Q: A phenylalanine on a helix stands out in this site, beside a leucine, a proline and a methionine, with loops nearby. The target is a STAS/SEC14 domain-containing protein from Flavobacteriaceae.

Target sequence: MIESAIKLDFGKITIIDNILIAELDEGILFDVEDNRKLLNLGNKIFKGMPYGYISNRVHSYAVNPMIYLDSSSTMNLKAIAVVSRNTVCQKNTLLEKQFYKEEDSFEVFDTLESAINWIRIKI

Starting minibinder, 69 residues: MTERERRIIAIEAKTRDVKNITIAIAKYKEKYANTSSRLIRAKLKKGINSYLETRKQLKKEIAEDKAQL

Computed backbone of the complex, before any changes:
Amino acid sequence: MIESAIKLDFGKITIIDNILIAELDEGILFDVEDNRKLLNLGNKIFKGMPYGYISNRVHSYAVNPMIYLDSSSTMNLKAIAVVSRNTVCQKNTLLEKQFYKEEDSFEVFDTLESAINWIRIKI
Amino acid sequence: MTERERRIIAIEAKTRDVKNITIAIAKYKEKYANTSSRLIRAKLKKGINSYLETRKQLKKEIAEDKAQL
Repeated sequence: MIESAIKLDFGKITIIDNILIAELDEGILFDVEDNRKLLNLGNKIFKGMPYGYISNRVHSYAVNPMIYLDSSSTMNLKAIAVVSRNTVCQKNTLLEKQFYKEEDSFEVFDTLESAINWIRIKI
Repeated sequence: MTERERRIIAIEAKTRDVKNITIAIAKYKEKYANTSSRLIRAKLKKGINSYLETRKQLKKEIAEDKAQL
């Protein structure tokens, strides 16, 4: 299986099986239109099949919480994992989680490996 | 890595967090002004208050870290 990166103007995307992993750029505001690009990519790449999303937060940036309304209405997106060891980021992510419709399908992890394992169970 | 170097790295990371929280507060306030949903407004207000508290604590920690350089 070959990992390949897809470059976007706000970060990079890696695909592993039915998982879309995003690493977004330092200091951006991740807004509704950016998230729609990721949702559209997920639909195209996975052809409507169930998939999971990992936000691998290796950089610090701002998130518009309203993005999760669009994520919640995306039927083939089954789970969202956020990966960070930064306690500020983890606290902020709990605020974001409130905007996702399916609470049990949005979780925070310390490591990418644990997030991948969890998503494989959910999808 | 020395303690001074670790402290400088921590200051820089916390400073970036303050900057990003400030941007998030502005976005949350914008959405609060432009939505009529009582549930969404409550979630936004909770987020704003939490961000303000976190930013205040980070600014305090930055000042303390700088004093130790």

How do they meet?

A: The binder's first helix runs along the target's loops and reaches Pro65 and Met66. Its second helix lies against the target's helical stretch from Val88 to Phe99. All structures and binding effects here are model predictions, and experiments might show otherwise.

Q: The first step mutates binder alanine 13 to glutamine, in helix 1. What happens?

A: Predicted affinity increases. Alanine has no lasting contact, whereas the longer, polar glutamine hydrogen-bonds to target Ser60. Binder Asp17 and Asn20 give up bonds to that serine, so the benefit may lie in a rearranged network. This variant becomes the template, the best design so far, on which the next mutation is made.

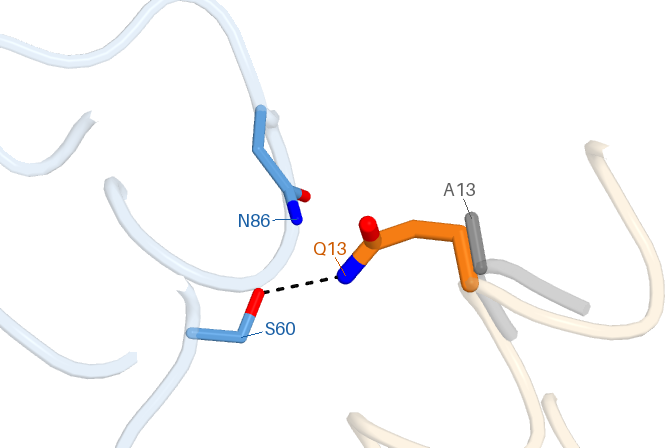
Alanine 13 to glutamine, with the old side chain gray, the new one orange, and target Ser60 and Asn86 blue. Only one of the repeated predictions is pictured each time, with dashes for its possible hydrogen bonds; the text follows the consensus of the predictions, so the two can differ.

Q: What about tyrosine 28 to tryptophan, further along that helix?

A: It scores far below the template. Tyrosine rests against target Pro65 and Phe99, and the larger double ring may not fit there. The variant cannot be placed reliably, so its contacts are unknown.

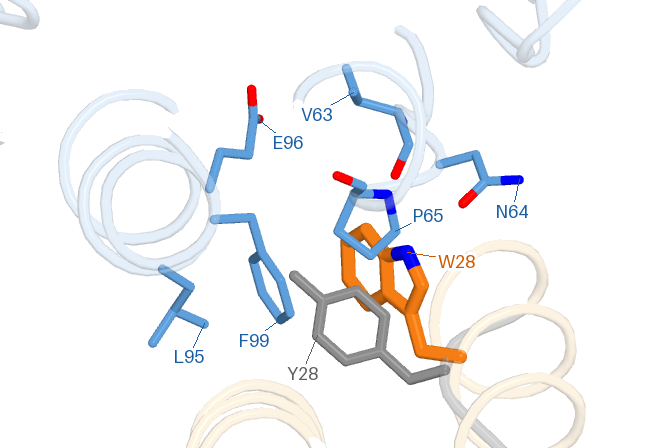
Tyrosine 28 to tryptophan, overlaid on the earlier pose, with target Val63, Asn64, Pro65, Leu95 and Phe99.

Q: And leucine 44 to phenylalanine, in helix 2?

A: It is predicted to be strongly deleterious. Leucine makes a nonpolar contact with target Phe99, while the variant has no trustworthy bound arrangement. A rigid ring plausibly needs more room than is available.

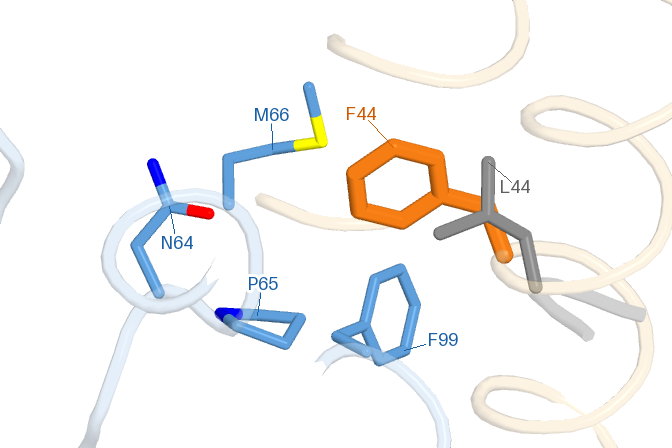
Leucine 44 to phenylalanine, with target Pro65, Met66 and Phe99.

Q: How does arginine 16 to methionine fare in helix 1?

A: It is predicted to bind worse. Methionine still touches target Glu26 but cannot form arginine's salt bridge, and binder Asn20 loses its hydrogen bond to the backbone of target Ser60. Positive charge seems useful beside this glutamate.

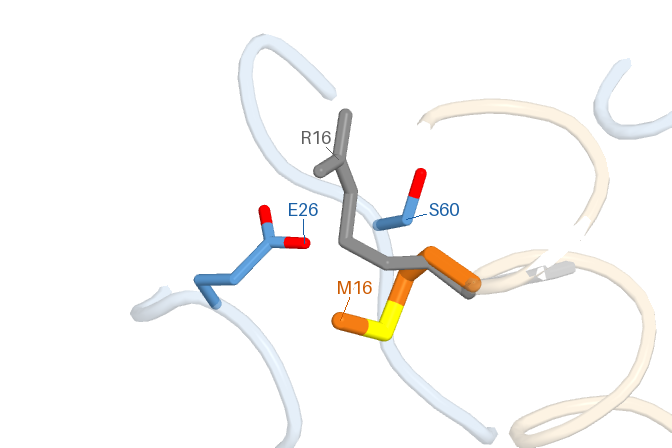
Arginine 16 to methionine, with target Glu26 and Ser60.

Q: What follows from lysine 31 to phenylalanine, late in helix 1?

A: It outperforms the template in silico and is carried forward. Lysine touches target Met66; phenylalanine meets both Met66 and Asn64, and binder Ile40 regains a contact with Met66 lost in the first step. Either the added packing or the removal of a positive charge could be responsible.

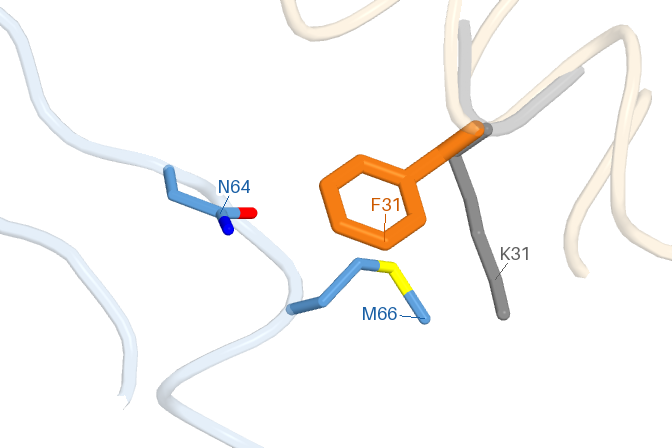
Lysine 31 to phenylalanine, with target Asn64 and Met66.

Q: And lysine 46 to serine, in helix 2?

A: It is predicted to be neutral, so the template stays. Lysine leans on target Gln98, and the short serine lets go of it, suggesting that this contact contributes little.

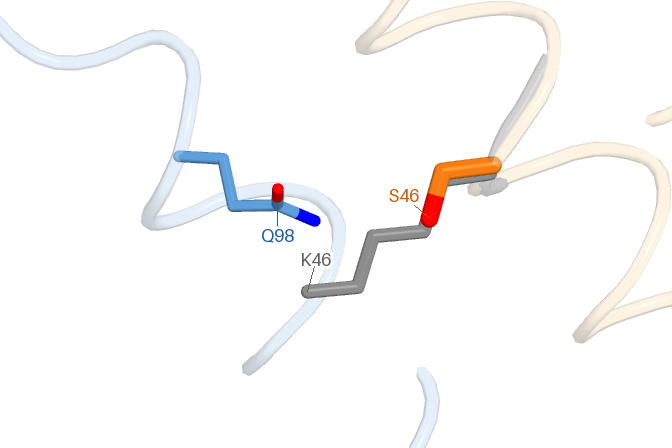
Lysine 46 to serine, with target Gln98.

Q: What does arginine 16 to lysine do?

A: Predicted affinity is about unchanged, and arginine stays. Lysine lies against target Glu26 without the salt bridge. Since uncharged methionine does worse, a nearby positive charge may matter more than the exact pairing.

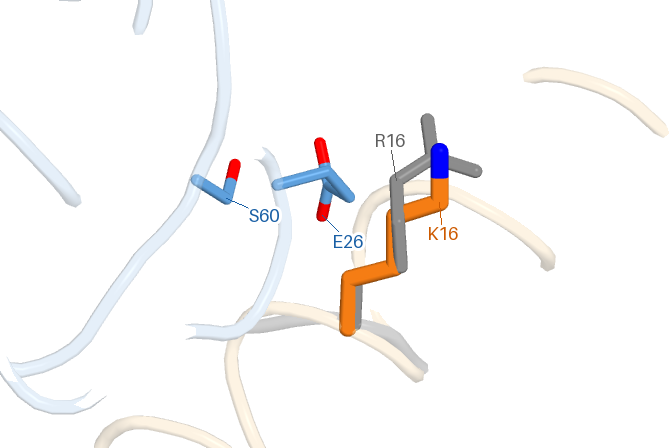
Arginine 16 to lysine, with target Glu26 and Ser60.

Q: And lysine 46 to arginine?

A: It scores level with the template and is not kept. Arginine replaces packing against target Gln98 with a hydrogen bond, which may be worth little more than the bonds to water it displaces.

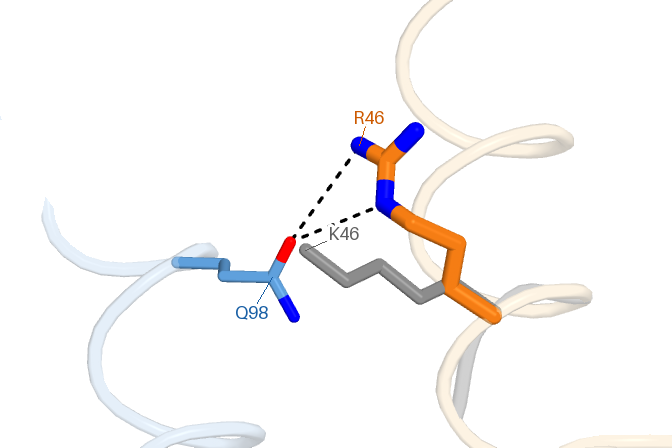
Lysine 46 to arginine, with target Gln98.

Q: The next step takes asparagine 20 to arginine, in helix 1. What is the result?

A: Predicted affinity decreases sharply. Asparagine hydrogen-bonds to the target backbone at Ser60 and touches Tyr61. Arginine still bonds to Ser60 and spreads over Ser60, Tyr61 and Ala62, but the backbone bond disappears. Binder Arg16 and Lys27 also lose packing against target Glu26 and Leu29, respectively. The long side chain probably disturbs a close fit against the loops.

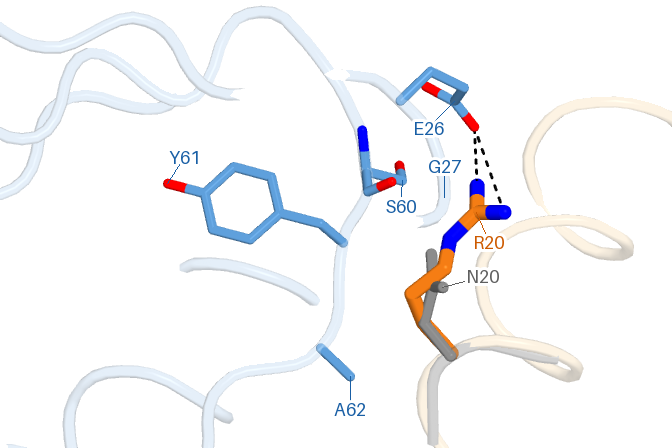
Asparagine 20 to arginine, with target Glu26, Ser60, Tyr61 and Ala62.

Q: What about glycine 47 to isoleucine, in helix 2?

A: It is predicted to bind far worse. Glycine only grazes target Leu95, while isoleucine presses against it. Contacts shift along the other helix: binder Tyr28 gains target Val63, but binder Ile23 leaves target Leu29 and Ala62, and binder Gln13 loses its hydrogen bond. Having no side chain here may let the whole binder sit closely.

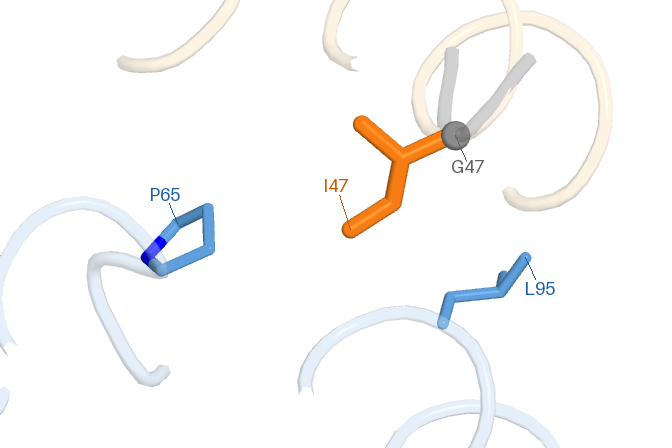
Glycine 47 to isoleucine, with target Pro65 and Leu95.

Q: And lysine 43 to leucine, one turn away?

A: The predicted effect is neutral, and lysine remains. Leucine keeps the packing against target Gln98 and Phe99 but drops the hydrogen bond to Gln98's backbone. The hydrocarbon part of lysine may therefore be what counts.

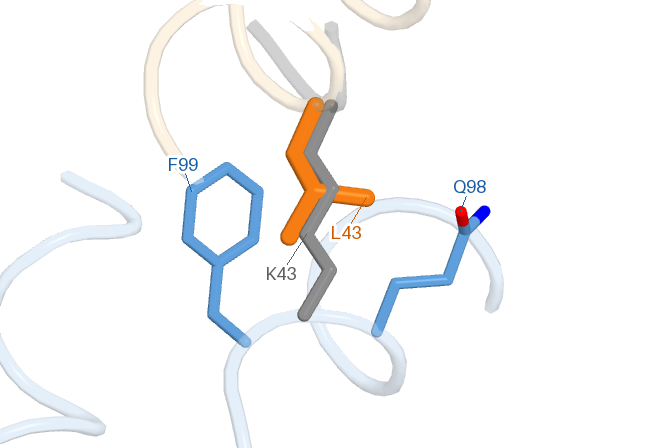
Lysine 43 to leucine, with target Gln98 and Phe99.

Q: How does lysine 46 to asparagine compare?

A: It roughly matches the template in silico and is set aside. Asparagine hydrogen-bonds to target Gln98 in place of lysine's packing, again with no evident benefit.

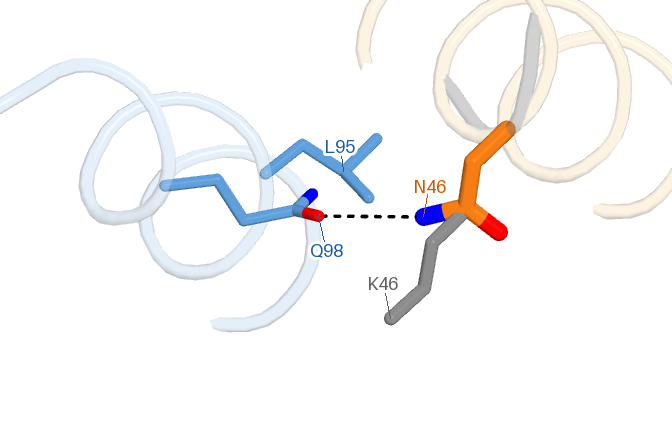
Lysine 46 to asparagine, with target Leu95 and Gln98.

Q: And isoleucine 23 to methionine, in helix 1?

A: Predicted binding holds steady, and isoleucine stays. Methionine keeps target Ala62, although both it and binder Lys27 lose touch with target Leu29. This patch seems to tolerate another nonpolar shape.

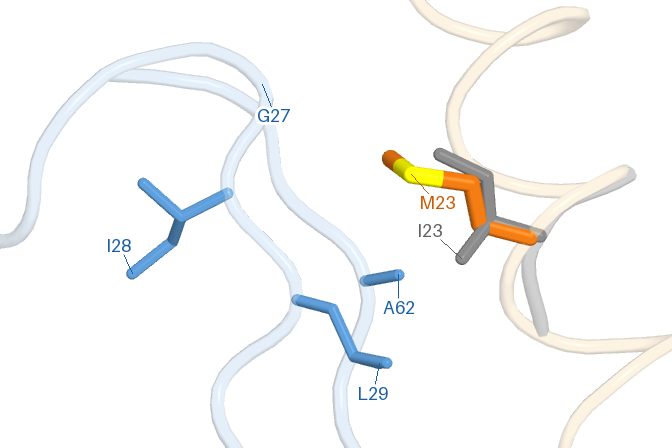
Isoleucine 23 to methionine, with target Gly27, Ile28, Leu29 and Ala62.

Q: What comes of threonine 54 to serine, in helix 2?

A: It underperforms in silico. Both side chains hydrogen-bond to target Lys91, and the only contact lost is the apparently dispensable one between binder Lys46 and target Gln98. The contacts do not explain this result.

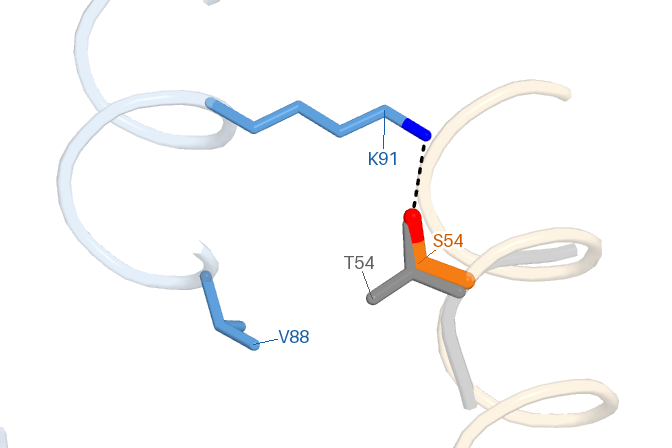
Threonine 54 to serine, with target Val88 and Lys91.

Q: And leucine 58 to methionine, a turn further on?

A: This mutation is predicted to be deleterious. Both residues touch target Val88, while a hydrogen bond to target Ser60 passes from binder Gln13 to Asn20. Branched leucine may seat this end better than flexible methionine.

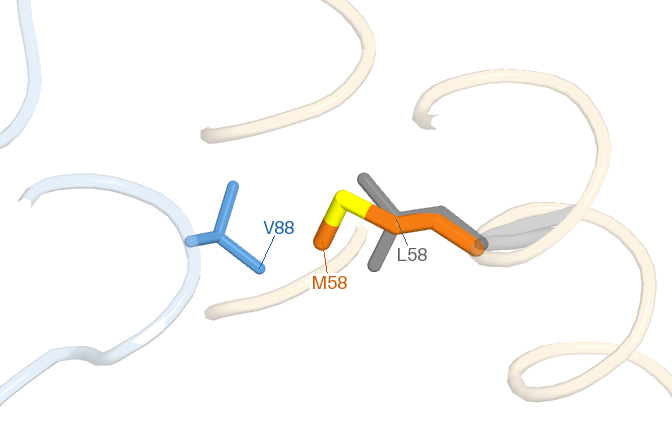
Leucine 58 to methionine, with target Val88.

Q: What about threonine 22 to glutamate, in helix 1?

A: It scores about the same and is not adopted. Neither residue makes lasting contact with the target, which probably explains the indifference.

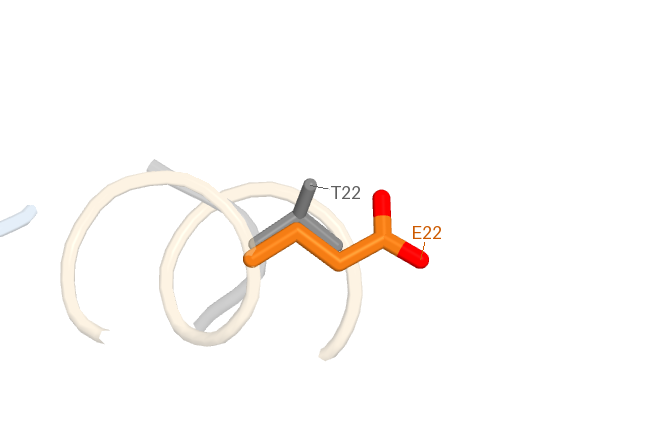
Threonine 22 to glutamate, with no target residue near enough to draw.

Q: And leucine 58 to phenylalanine?

A: Predicted affinity decreases greatly. The ring still meets target Val88, but binder Asp17 loses that valine, binder Tyr28 loses target Phe99, and the bond to target Ser60 again passes from binder Gln13 to Asn20. Extra bulk may tilt the binder, with effects far from the mutation.

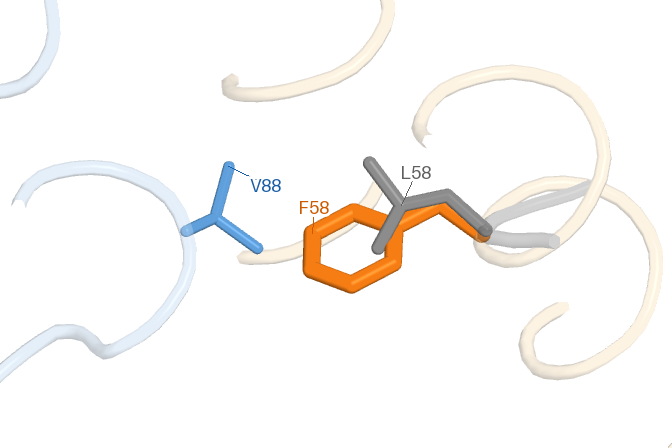
Leucine 58 to phenylalanine, with target Val88.

Q: What does phenylalanine 31 to aspartate do?

A: It is predicted to bind better and becomes the template. Aspartate keeps target Met66 but gives up Asn64. Elsewhere, binder Asn20 gains a hydrogen bond to target Glu26, and binder Tyr28 loses target Phe99. The ring is evidently unnecessary. The order of lysine, phenylalanine and aspartate suggests a preference for more negative charge, though no direct contact accounts for it.

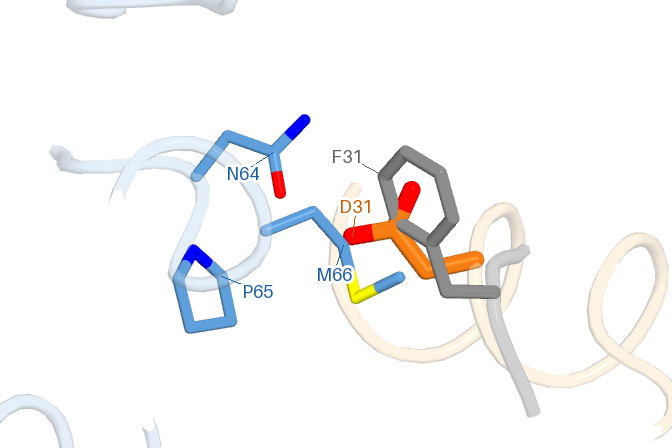
Phenylalanine 31 to aspartate, with target Asn64, Pro65 and Met66.

Q: And threonine 54 to glutamate?

A: It is predicted to be neutral, so threonine remains. Glutamate loses the hydrogen bond to target Lys91 and only brushes Val88, Lys91 and Asn92. Serine keeps that bond yet does worse, so the bond does not seem to decide the outcome.

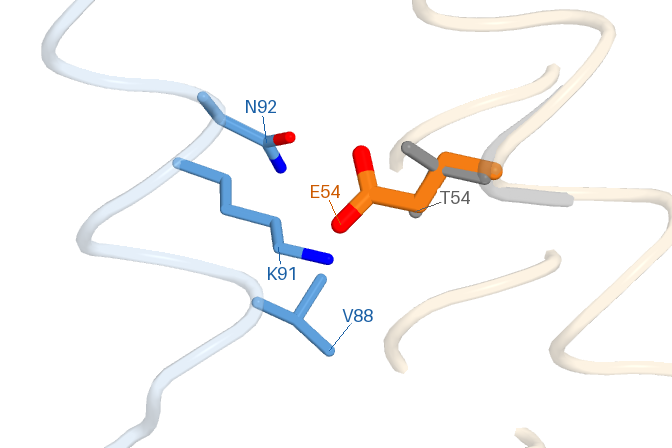
Threonine 54 to glutamate, with target Val88, Lys91 and Asn92.

Q: Which design is best overall?

A: The one combining alanine 13 to glutamine with lysine 31 to aspartate, reached by way of phenylalanine. It is predicted to bind far better than the start, with a confidently modelled interface.

Final sequence: MTERERRIIAIEQKTRDVKNITIAIAKYKEDYANTSSRLIRAKLKKGINSYLETRKQLKKEIAEDKAQL

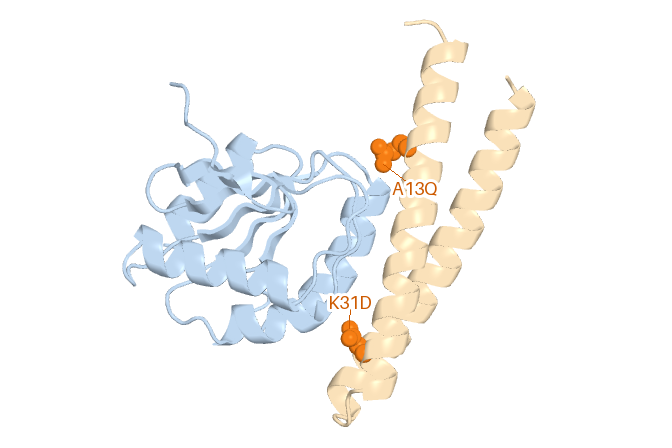
The final complex, with the target pale blue, the binder pale orange, and binder Gln13 and Asp31 as orange spheres.

Q: What does this target want from a binder?

A: On helix 1, the predictions favor polar side chains facing the target's loops: Gln13, Asp17 and Asn20 around target Ser60, and a positive residue at 16 beside target Glu26. Binder Lys27 forms a salt bridge with the target's Asp31, though no step tests it. Position 23 accepts isoleucine or methionine, and at the binder's own position 31, beside target Met66, aspartate is the best residue tried.

Against the target's helices, they favor closely sized side chains: Tyr28 on target Pro65, Leu44 on target Phe99 and Leu58 on target Val88, with glycine at 47 leaving room for target Leu95. Binder positions 22, 43 and 46 tolerate the alternatives tried, and 54 accepts threonine or glutamate. The predictions argue against methionine at 16 or 58, serine at 54 and, most strongly, added bulk at 20, 28, 44, 47 or 58.